The target is cytochrome b pre-mRNA-processing protein 3 from Sphingomonadales, and the sequence used here may represent a single domain of it.

Target sequence: MSILSRLFAKADPREAMRPLYNAIVMRGREPHWYAQGGVPDTLDGRFDMIAAILSFLLLRLEGKADHKQESVWLTEIFVEDMDGQLREIGIGDVIVGKHIGKMMSALGGRLTAYRSAVRGGEGLEDVLARNLYRGNPPRAEAMSHVVEGLTAFWEALGFAPAEALLEGRLP

The site is built mainly from helices, with contributions from loops, and mixes nonpolar surface with charged side chains. The starting design is a helical minibinder of 69 residues.

Starting sequence: QNYTKEQRVQILQLFGIVGGLNLKDMKELGEKSSQEEFDEILKLWVETEDAEEFGKAMIKYMEEFFKKQ

Predicted starting complex, target first:
Amino acid sequence: MSILSRLFAKADPREAMRPLYNAIVMRGREPHWYAQGGVPDTLDGRFDMIAAILSFLLLRLEGKADHKQESVWLTEIFVEDMDGQLREIGIGDVIVGKHIGKMMSALGGRLTAYRSAVRGGEGLEDVLARNLYRGNPPRAEAMSHVVEGLTAFWEALGFAPAEALLEGRLP
Amino acid sequence: QNYTKEQRVQILQLFGIVGGLNLKDMKELGEKSSQEEFDEILKLWVETEDAEEFGKAMIKYMEEFFKKQ
């Protein structure tokens, strides 16, 4: 895709965030979350894992040099991608018409919970039990795997330049 | 609109993703609910404004539903 094509032909500037979105999805699909971490390898477990990775990216992009436009674009890509995957189930238009708004609010609630976890308001294990395992947490070794993995990821995000992250280079 | 039992299970699992509800509970609800009960759930989906409101309404609905088991 040429630079000129991006500047003049693009109807959707959110595509600038596609590399980061793809990297988030690939991180959330890593087998170790499911095999060692006990995240259910189901539609909701995959959604929850990707939403967790996305939430940490959105939290990293908050701050003094607020990347609000990029964060909005990234979130919109996620919701539309998830909506597309769910439409393959054969869901009717009335149900879909409410889906995007509710999905945006659901992500907002998860973002709030993960923000509380990384800022010391709530333990990450409790947030995960609710938002990644939907009230059915795994045994202690599996929970520890995910807590340690996400804690290390969050710390690494803090050292990564924002520009690299926005280009899709995750630590 | 009339959905098959399988479609109702799939729709409720979608609702569970959005509402922060357990997928196993959504499957059981879809398998055990009548068409009339499914229509009540659709009404909750349409009438609630956001996922938190929907999730809270669904928790209350399911508590009453499963008590009647």

On the target, the nonpolar part of the site includes L43, F47, L86, I89, I95 and M103, while D44, K98, H99, K102, S105 and R134 offer polar groups. The binder meets this surface with its first helix, the loop that follows, and parts of its other three helices. All structures and effects discussed here come from a structure prediction model rather than from measurement, and real binding may differ. Each candidate is made from the best design so far, the incumbent, and compared with it.

## Candidate 1: L23->K

The mutation L23->K decreases predicted affinity. L23, in the binder's second helix, rests against target D44 and forms a backbone hydrogen bond with it. A lysine might be expected to pair with that aspartate, yet the model can no longer place the binder with confidence. The position may prefer an uncharged side chain that packs to a long, flexible, charged one. The starting design remains the incumbent.

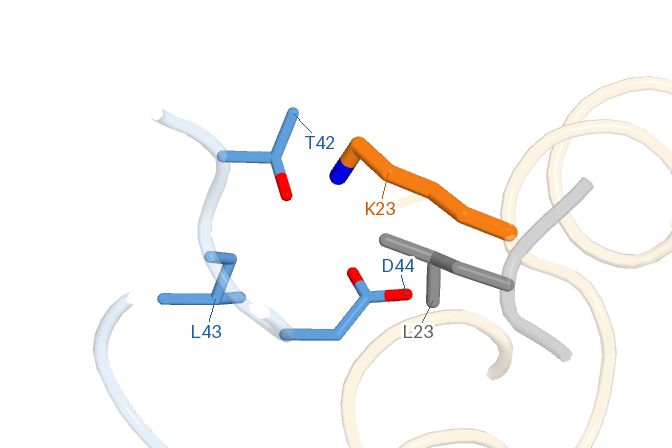
L23->K beside target T42, L43 and D44, with the old side chain in gray, the new one in orange and the target's residues in blue. Each close-up shows one of several predicted models, with close polar atoms joined by dashes; only those that persist from model to model count as bonds in the text.

## Candidate 2: F15->A

With F15->A in the first helix, predicted affinity decreases. The binder's phenylalanine lies against target I95, whereas the alanine variant has no reliable bound arrangement. A methyl group probably cannot cover the nonpolar surface that the ring reaches, and F15 is retained.

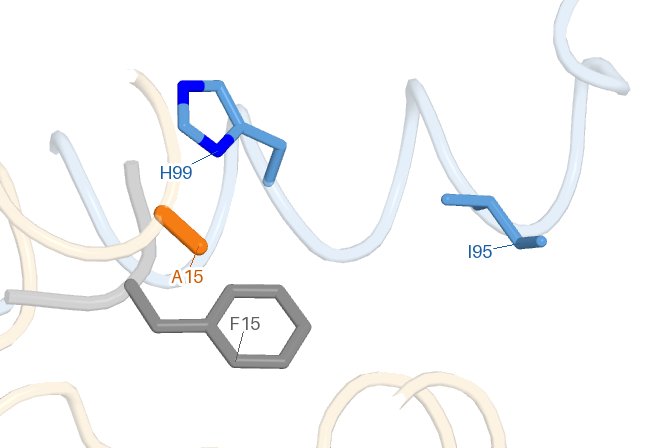
F15->A with target I95 and H99.

## Candidate 3: I17->V and D50->H

Combining I17->V with D50->H leaves predicted affinity about the same. In the first helix, valine preserves the isoleucine's packing against target L43, D44 and F47, as well as its backbone hydrogen bond to R134. In the loop before the fourth helix, binder D50 only grazes target K102 and S105, while histidine settles against S105. A salt bridge also appears between binder E49 and target K98. These additions bring no net benefit, and neither mutation is carried forward.

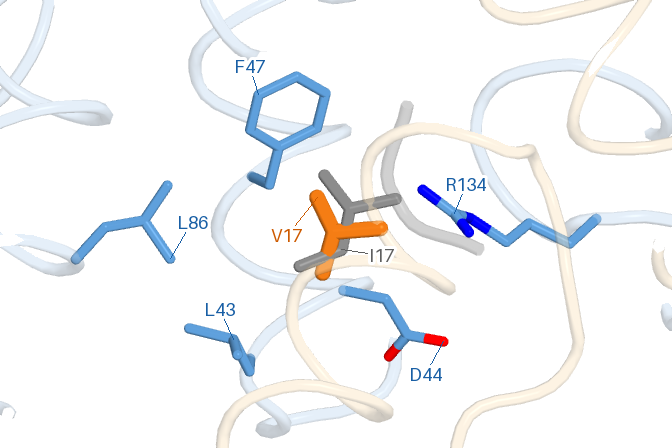
I17->V among target L43, D44, F47, L86 and R134.

## Candidate 4: Y3->R and I17->V

When Y3->R accompanies I17->V, predicted affinity decreases and the pair is discarded. Y3, near the binder's N terminus, makes only glancing contact with target G92 and I95, and the mutated binder cannot be positioned reliably. Because valine is tolerated in the previous candidate, suspicion falls on the arginine, which would bring a charge near nonpolar surface. Neither mutation is tested alone, however, so the attribution is tentative.

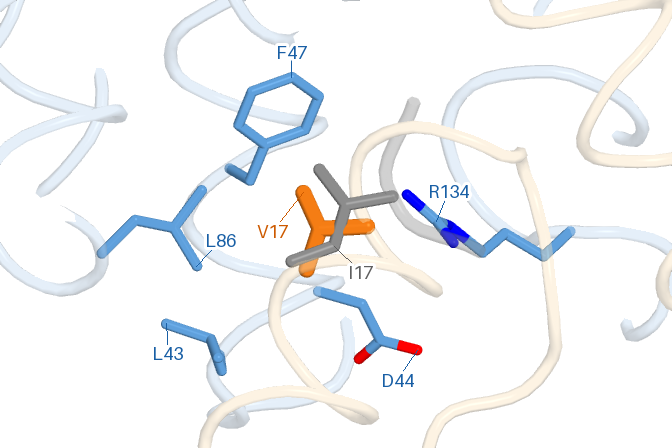
I17->V, one mutation of this pair, with target L43, D44, F47, L86 and R134.

## Candidate 5: L23->H

Predicted affinity is essentially unchanged by L23->H. Histidine keeps the leucine's packing and backbone hydrogen bond with target D44, and also reaches T42. Set against the lysine result, this suggests that the position accepts some polarity if the side chain is largely neutral and can still pack. The added contact confers no clear advantage, so the incumbent keeps L23.

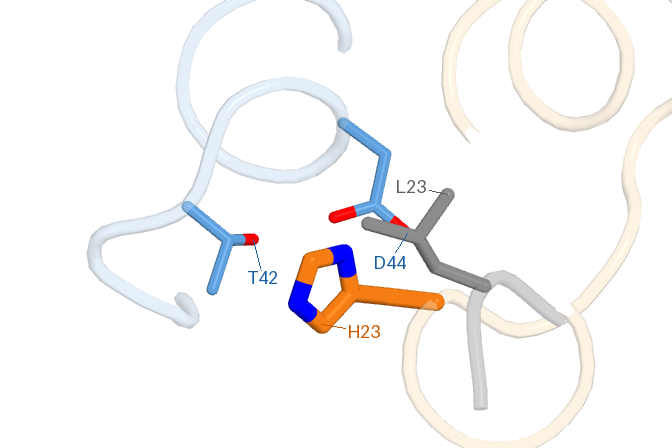
L23->H next to target T42 and D44.

## Candidate 6: F15->S and V46->I

Together, F15->S and V46->I decrease predicted affinity. In the incumbent, F15 covers target I95, and V46, in the third helix, forms a backbone hydrogen bond with target K98. No dependable complex emerges for the double mutant, which is set aside. Replacing the ring with a small polar group could suffice to explain this, given the alanine result, but a cost from the larger isoleucine cannot be excluded.

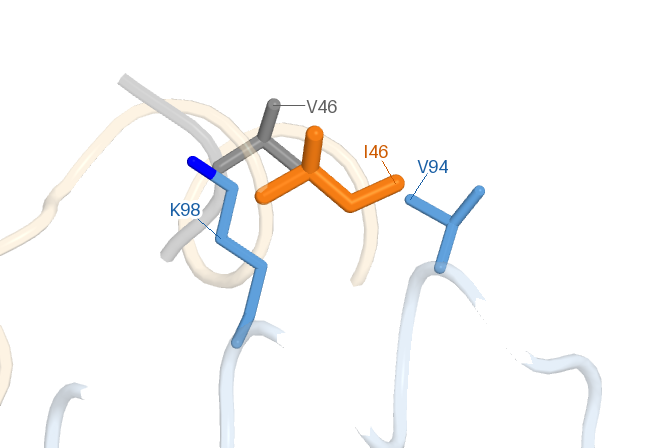
V46->I near target V94 and K98.

## Candidate 7: T48->S

The mutation T48->S brings a decrease in predicted affinity. T48 sits in the loop after the binder's third helix and forms a backbone hydrogen bond with target K102. With serine, the binder's placement becomes uncertain. The contacts do not explain this, since serine keeps both the backbone and a hydroxyl. Threonine's branched side chain may help shape the loop, and it stays.

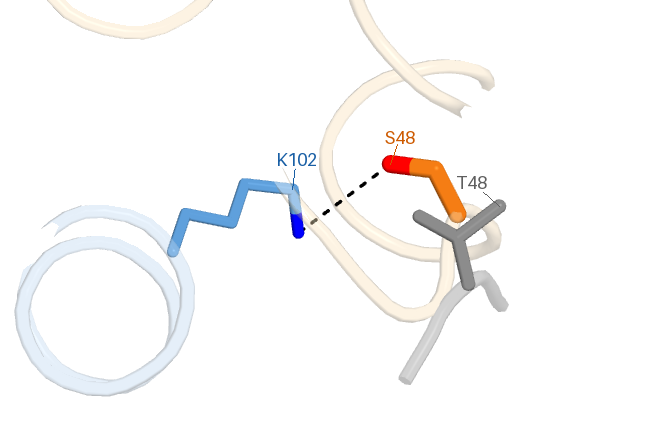
T48->S beside target K102.

## Candidate 8: V18->Q

Predicted affinity decreases with V18->Q. This valine, in the binder's first helix, nestles against target K102 and M103, and with glutamine the model finds no convincing way to dock the binder. Methionine and the hydrocarbon stem of lysine suit a compact nonpolar partner, so a longer side chain ending in an amide probably fits poorly. The incumbent is unchanged.

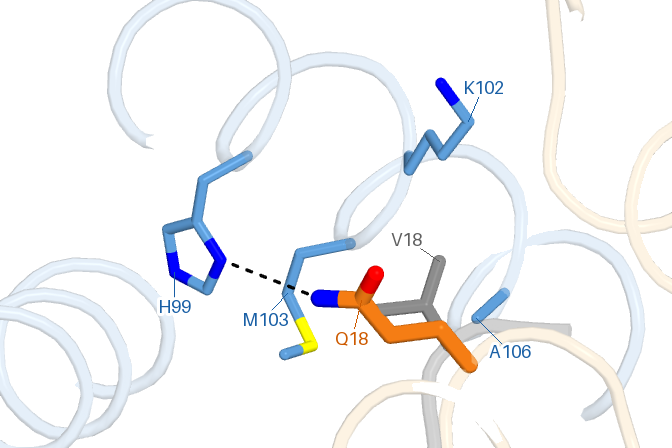
V18->Q with target H99, K102, M103 and A106.

## Candidate 9: F15->Y

Introducing F15->Y decreases predicted affinity. The packing of F15 against target I95 gives way to a poorly defined complex, even though the ring survives. Aromatic character is evidently not enough, perhaps because the added hydroxyl is crowded or lacks a partner. The alanine, serine and tyrosine variants are all consistent with a need for a large, wholly nonpolar side chain, and phenylalanine is kept.

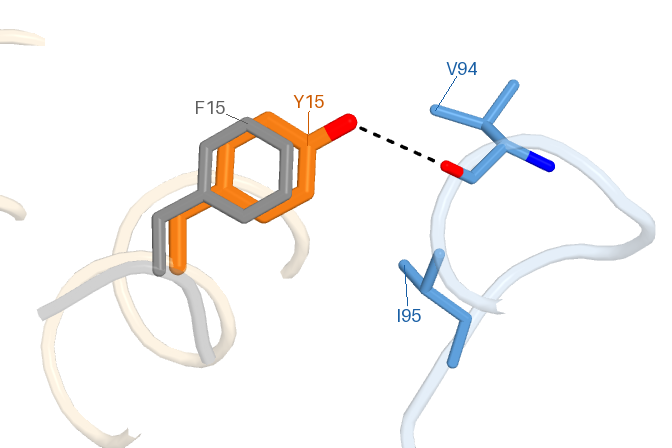
F15->Y alongside target V94 and I95.

## Candidate 10: N22->E

After N22->E, predicted affinity holds roughly steady. N22, in the loop between the binder's first two helices, brushes target Y133, R134 and N136. Glutamate forms a hydrogen bond with N136, but elsewhere binder Q10 loses its contact with target I89. The gain and loss may offset each other, or both may matter little. The mutation is not adopted.

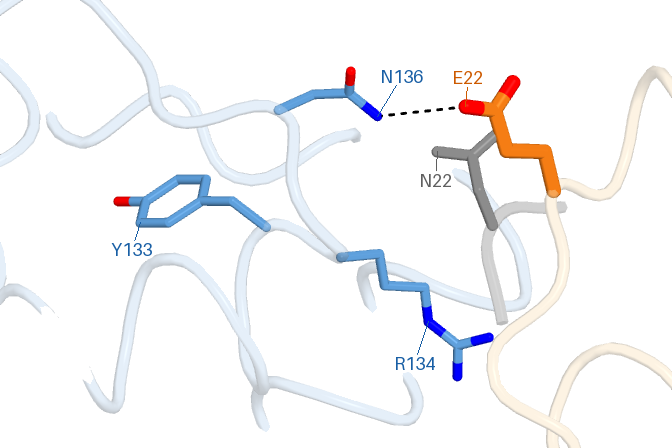
N22->E near target Y133, R134 and N136.

## Candidate 11: I17->H and A51->E

The pair I17->H and A51->E decreases predicted affinity. Binder I17 normally lies against target L43, D44 and F47. Binder A51, in the fourth helix, fits against target K102, S105 and A106, with a backbone hydrogen bond to S105. The double mutant yields no trustworthy binding geometry and is dropped. A polar ring may suit the L43 and F47 surface poorly, and glutamate may be too large for the alanine's space, but their effects cannot be separated.

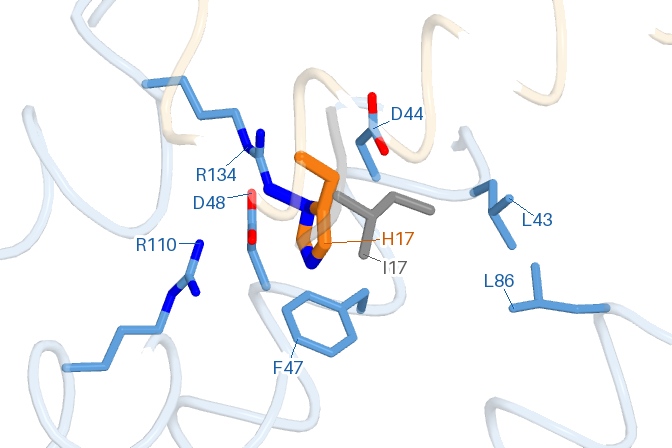
I17->H among target residues including L43, D44, F47 and R134.

## Candidate 12: W45->Y

With W45->Y, predicted affinity increases greatly. W45, in the binder's third helix, lies against target I95, K98, H99 and K102 and donates a hydrogen bond to the backbone of I95. Tyrosine keeps this packing and a backbone hydrogen bond to K102, but exchanges the bond to I95 for one to H99. In the first helix, binder F15 now also reaches target L86, and binder V18 reaches H99.

A plausible reading is that the smaller ring places its hydroxyl well for the histidine while letting the first helix seat more closely. This candidate becomes the incumbent.

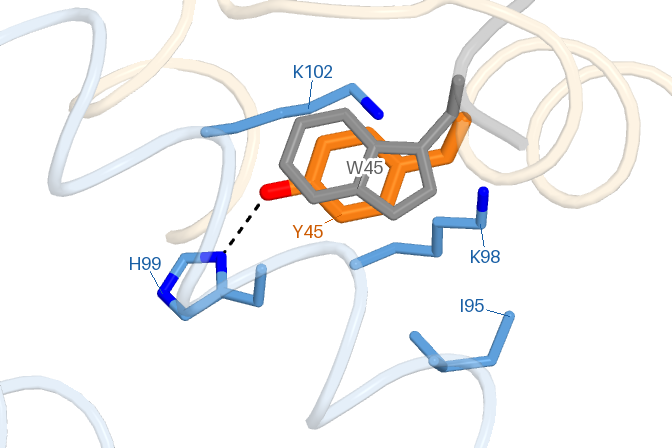
W45->Y with target I95, K98, H99 and K102.

## Candidate 13: L14->A

Adding L14->A to the new incumbent increases predicted affinity. L14, in the first helix, contacts target Q85 and L86, whereas alanine touches only L86. Binder F15 also loses its contact with L86, and binder Y45 its contact with target I95. The contacts alone therefore do not explain the gain, although the leucine may crowd this part of the interface. A14 is carried forward with Y45.

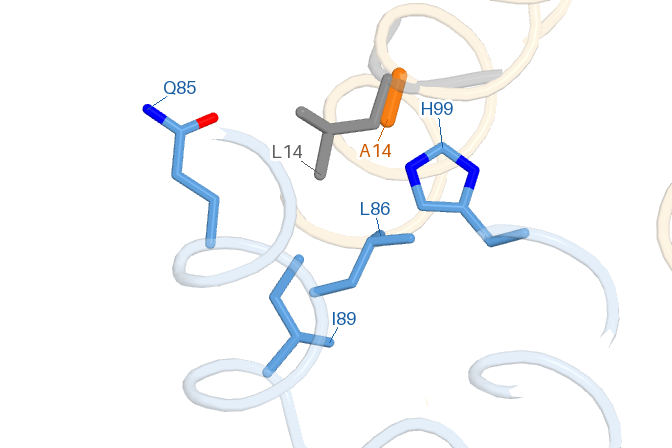
L14->A beside target Q85, L86, I89 and H99.

## Candidate 14: N22->K and L23->V

When N22->K and L23->V are made together, predicted affinity increases. In the incumbent, N22 has no persistent target contact, and L23 simply rests against target D44. Lysine makes light contact with target D44, R134 and N136, while valine keeps the packing and restores the backbone hydrogen bond to D44 seen in the starting design. Elsewhere, packing is lost between binder Y45 and target K98, and between binder V46 and target V94.

The shorter valine may let the backbone approach D44, and the lysine may add a loose attraction to the same residue. Neither can be credited alone, and both enter the incumbent.

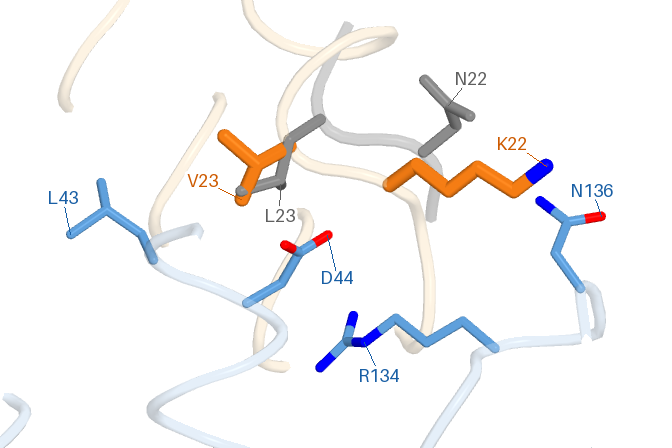
L23->V and N22->K with target L43, D44, R134 and N136.

## Candidate 15: S33->V

S33->V makes no appreciable difference to predicted affinity. The position lies in the loop between the binder's second and third helices, where neither serine nor valine engages the target consistently. A neutral result is reasonable away from the interface, and S33 is retained.

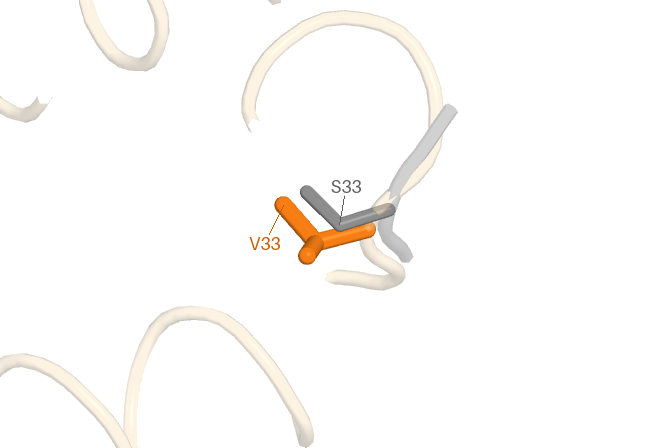
S33->V, with no target residue close enough to be drawn.

## Candidate 16: D39->N and K56->E

With D39->N and K56->E, predicted affinity stays about level. The first removes a negative charge from the binder's third helix, and the second reverses a charge on its fourth. Neither position has a lasting contact with the target before or after mutation, which probably accounts for the indifference. The incumbent stands.

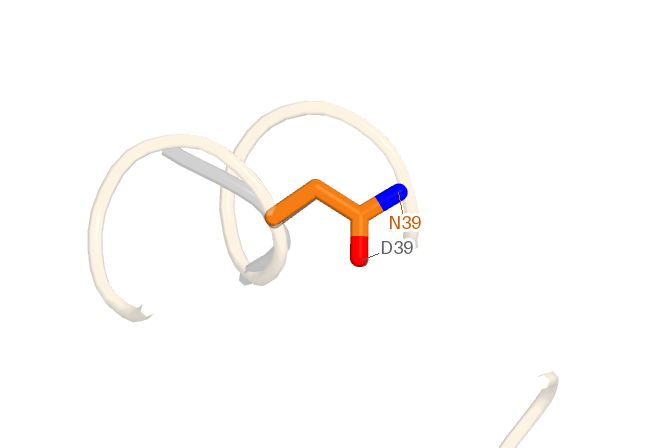
D39->N, which has no target residue near enough to show.

## The final design and the preferences of the site

The best design is candidate 14, which carries L14->A, N22->K, L23->V and W45->Y. Its predicted affinity is far higher than that of the starting design, and its interface is modelled with confidence.

Final sequence: QNYTKEQRVQILQAFGIVGGLKVKDMKELGEKSSQEEFDEILKLYVETEDAEEFGKAMIKYMEEFFKKQ

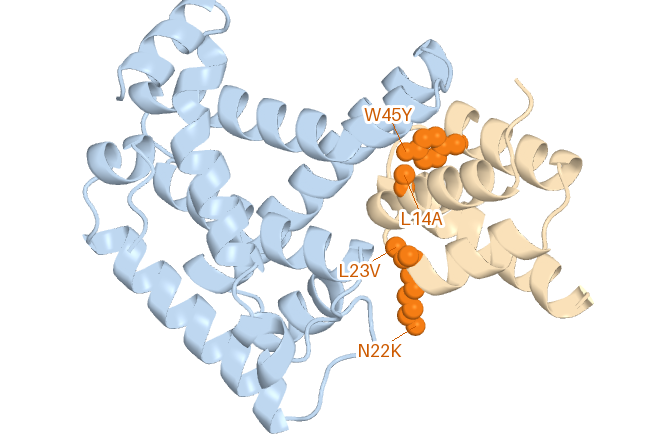
The final complex, with the target in pale blue, the binder in pale orange and the side chains that differ from the start as orange spheres.

The predictions favor a binder whose first helix presents a closely fitted nonpolar face. Binder I11 lies against target L86, I89 and I91, with binder Y3, Q7 and Q10 also gathered around I89. Along this face, the preferred residues are a small alanine at position 14 against target L86, phenylalanine at 15 against I95, a branched aliphatic residue at 17 against L43 and F47, and a compact valine at 18 against H99, K102 and M103.

Polar contacts secure the surrounding surface. The clearest preference is for tyrosine at binder position 45, where it hydrogen bonds to target H99. Binder T48 bonds to target K102, against which binder A51 and F54 also pack. Backbone hydrogen bonds link binder G16, I17 and L21 to target R134, binder V46 to target K98, and binder V23 to target D44. Near D44, the predictions favor an uncharged residue at position 23, and the best combination tried is valine there with lysine at 22.

The predictions argue against shrinking or hydroxylating binder F15, and against glutamine at 18, lysine at 23 or serine at 48. Arginine at 3, histidine at 17, isoleucine at 46 and glutamate at 51 appear only in unfavorable pairs, so the evidence against each is weaker. The mutations tried away from the interface, at positions 33, 39 and 56, offer no predicted gain.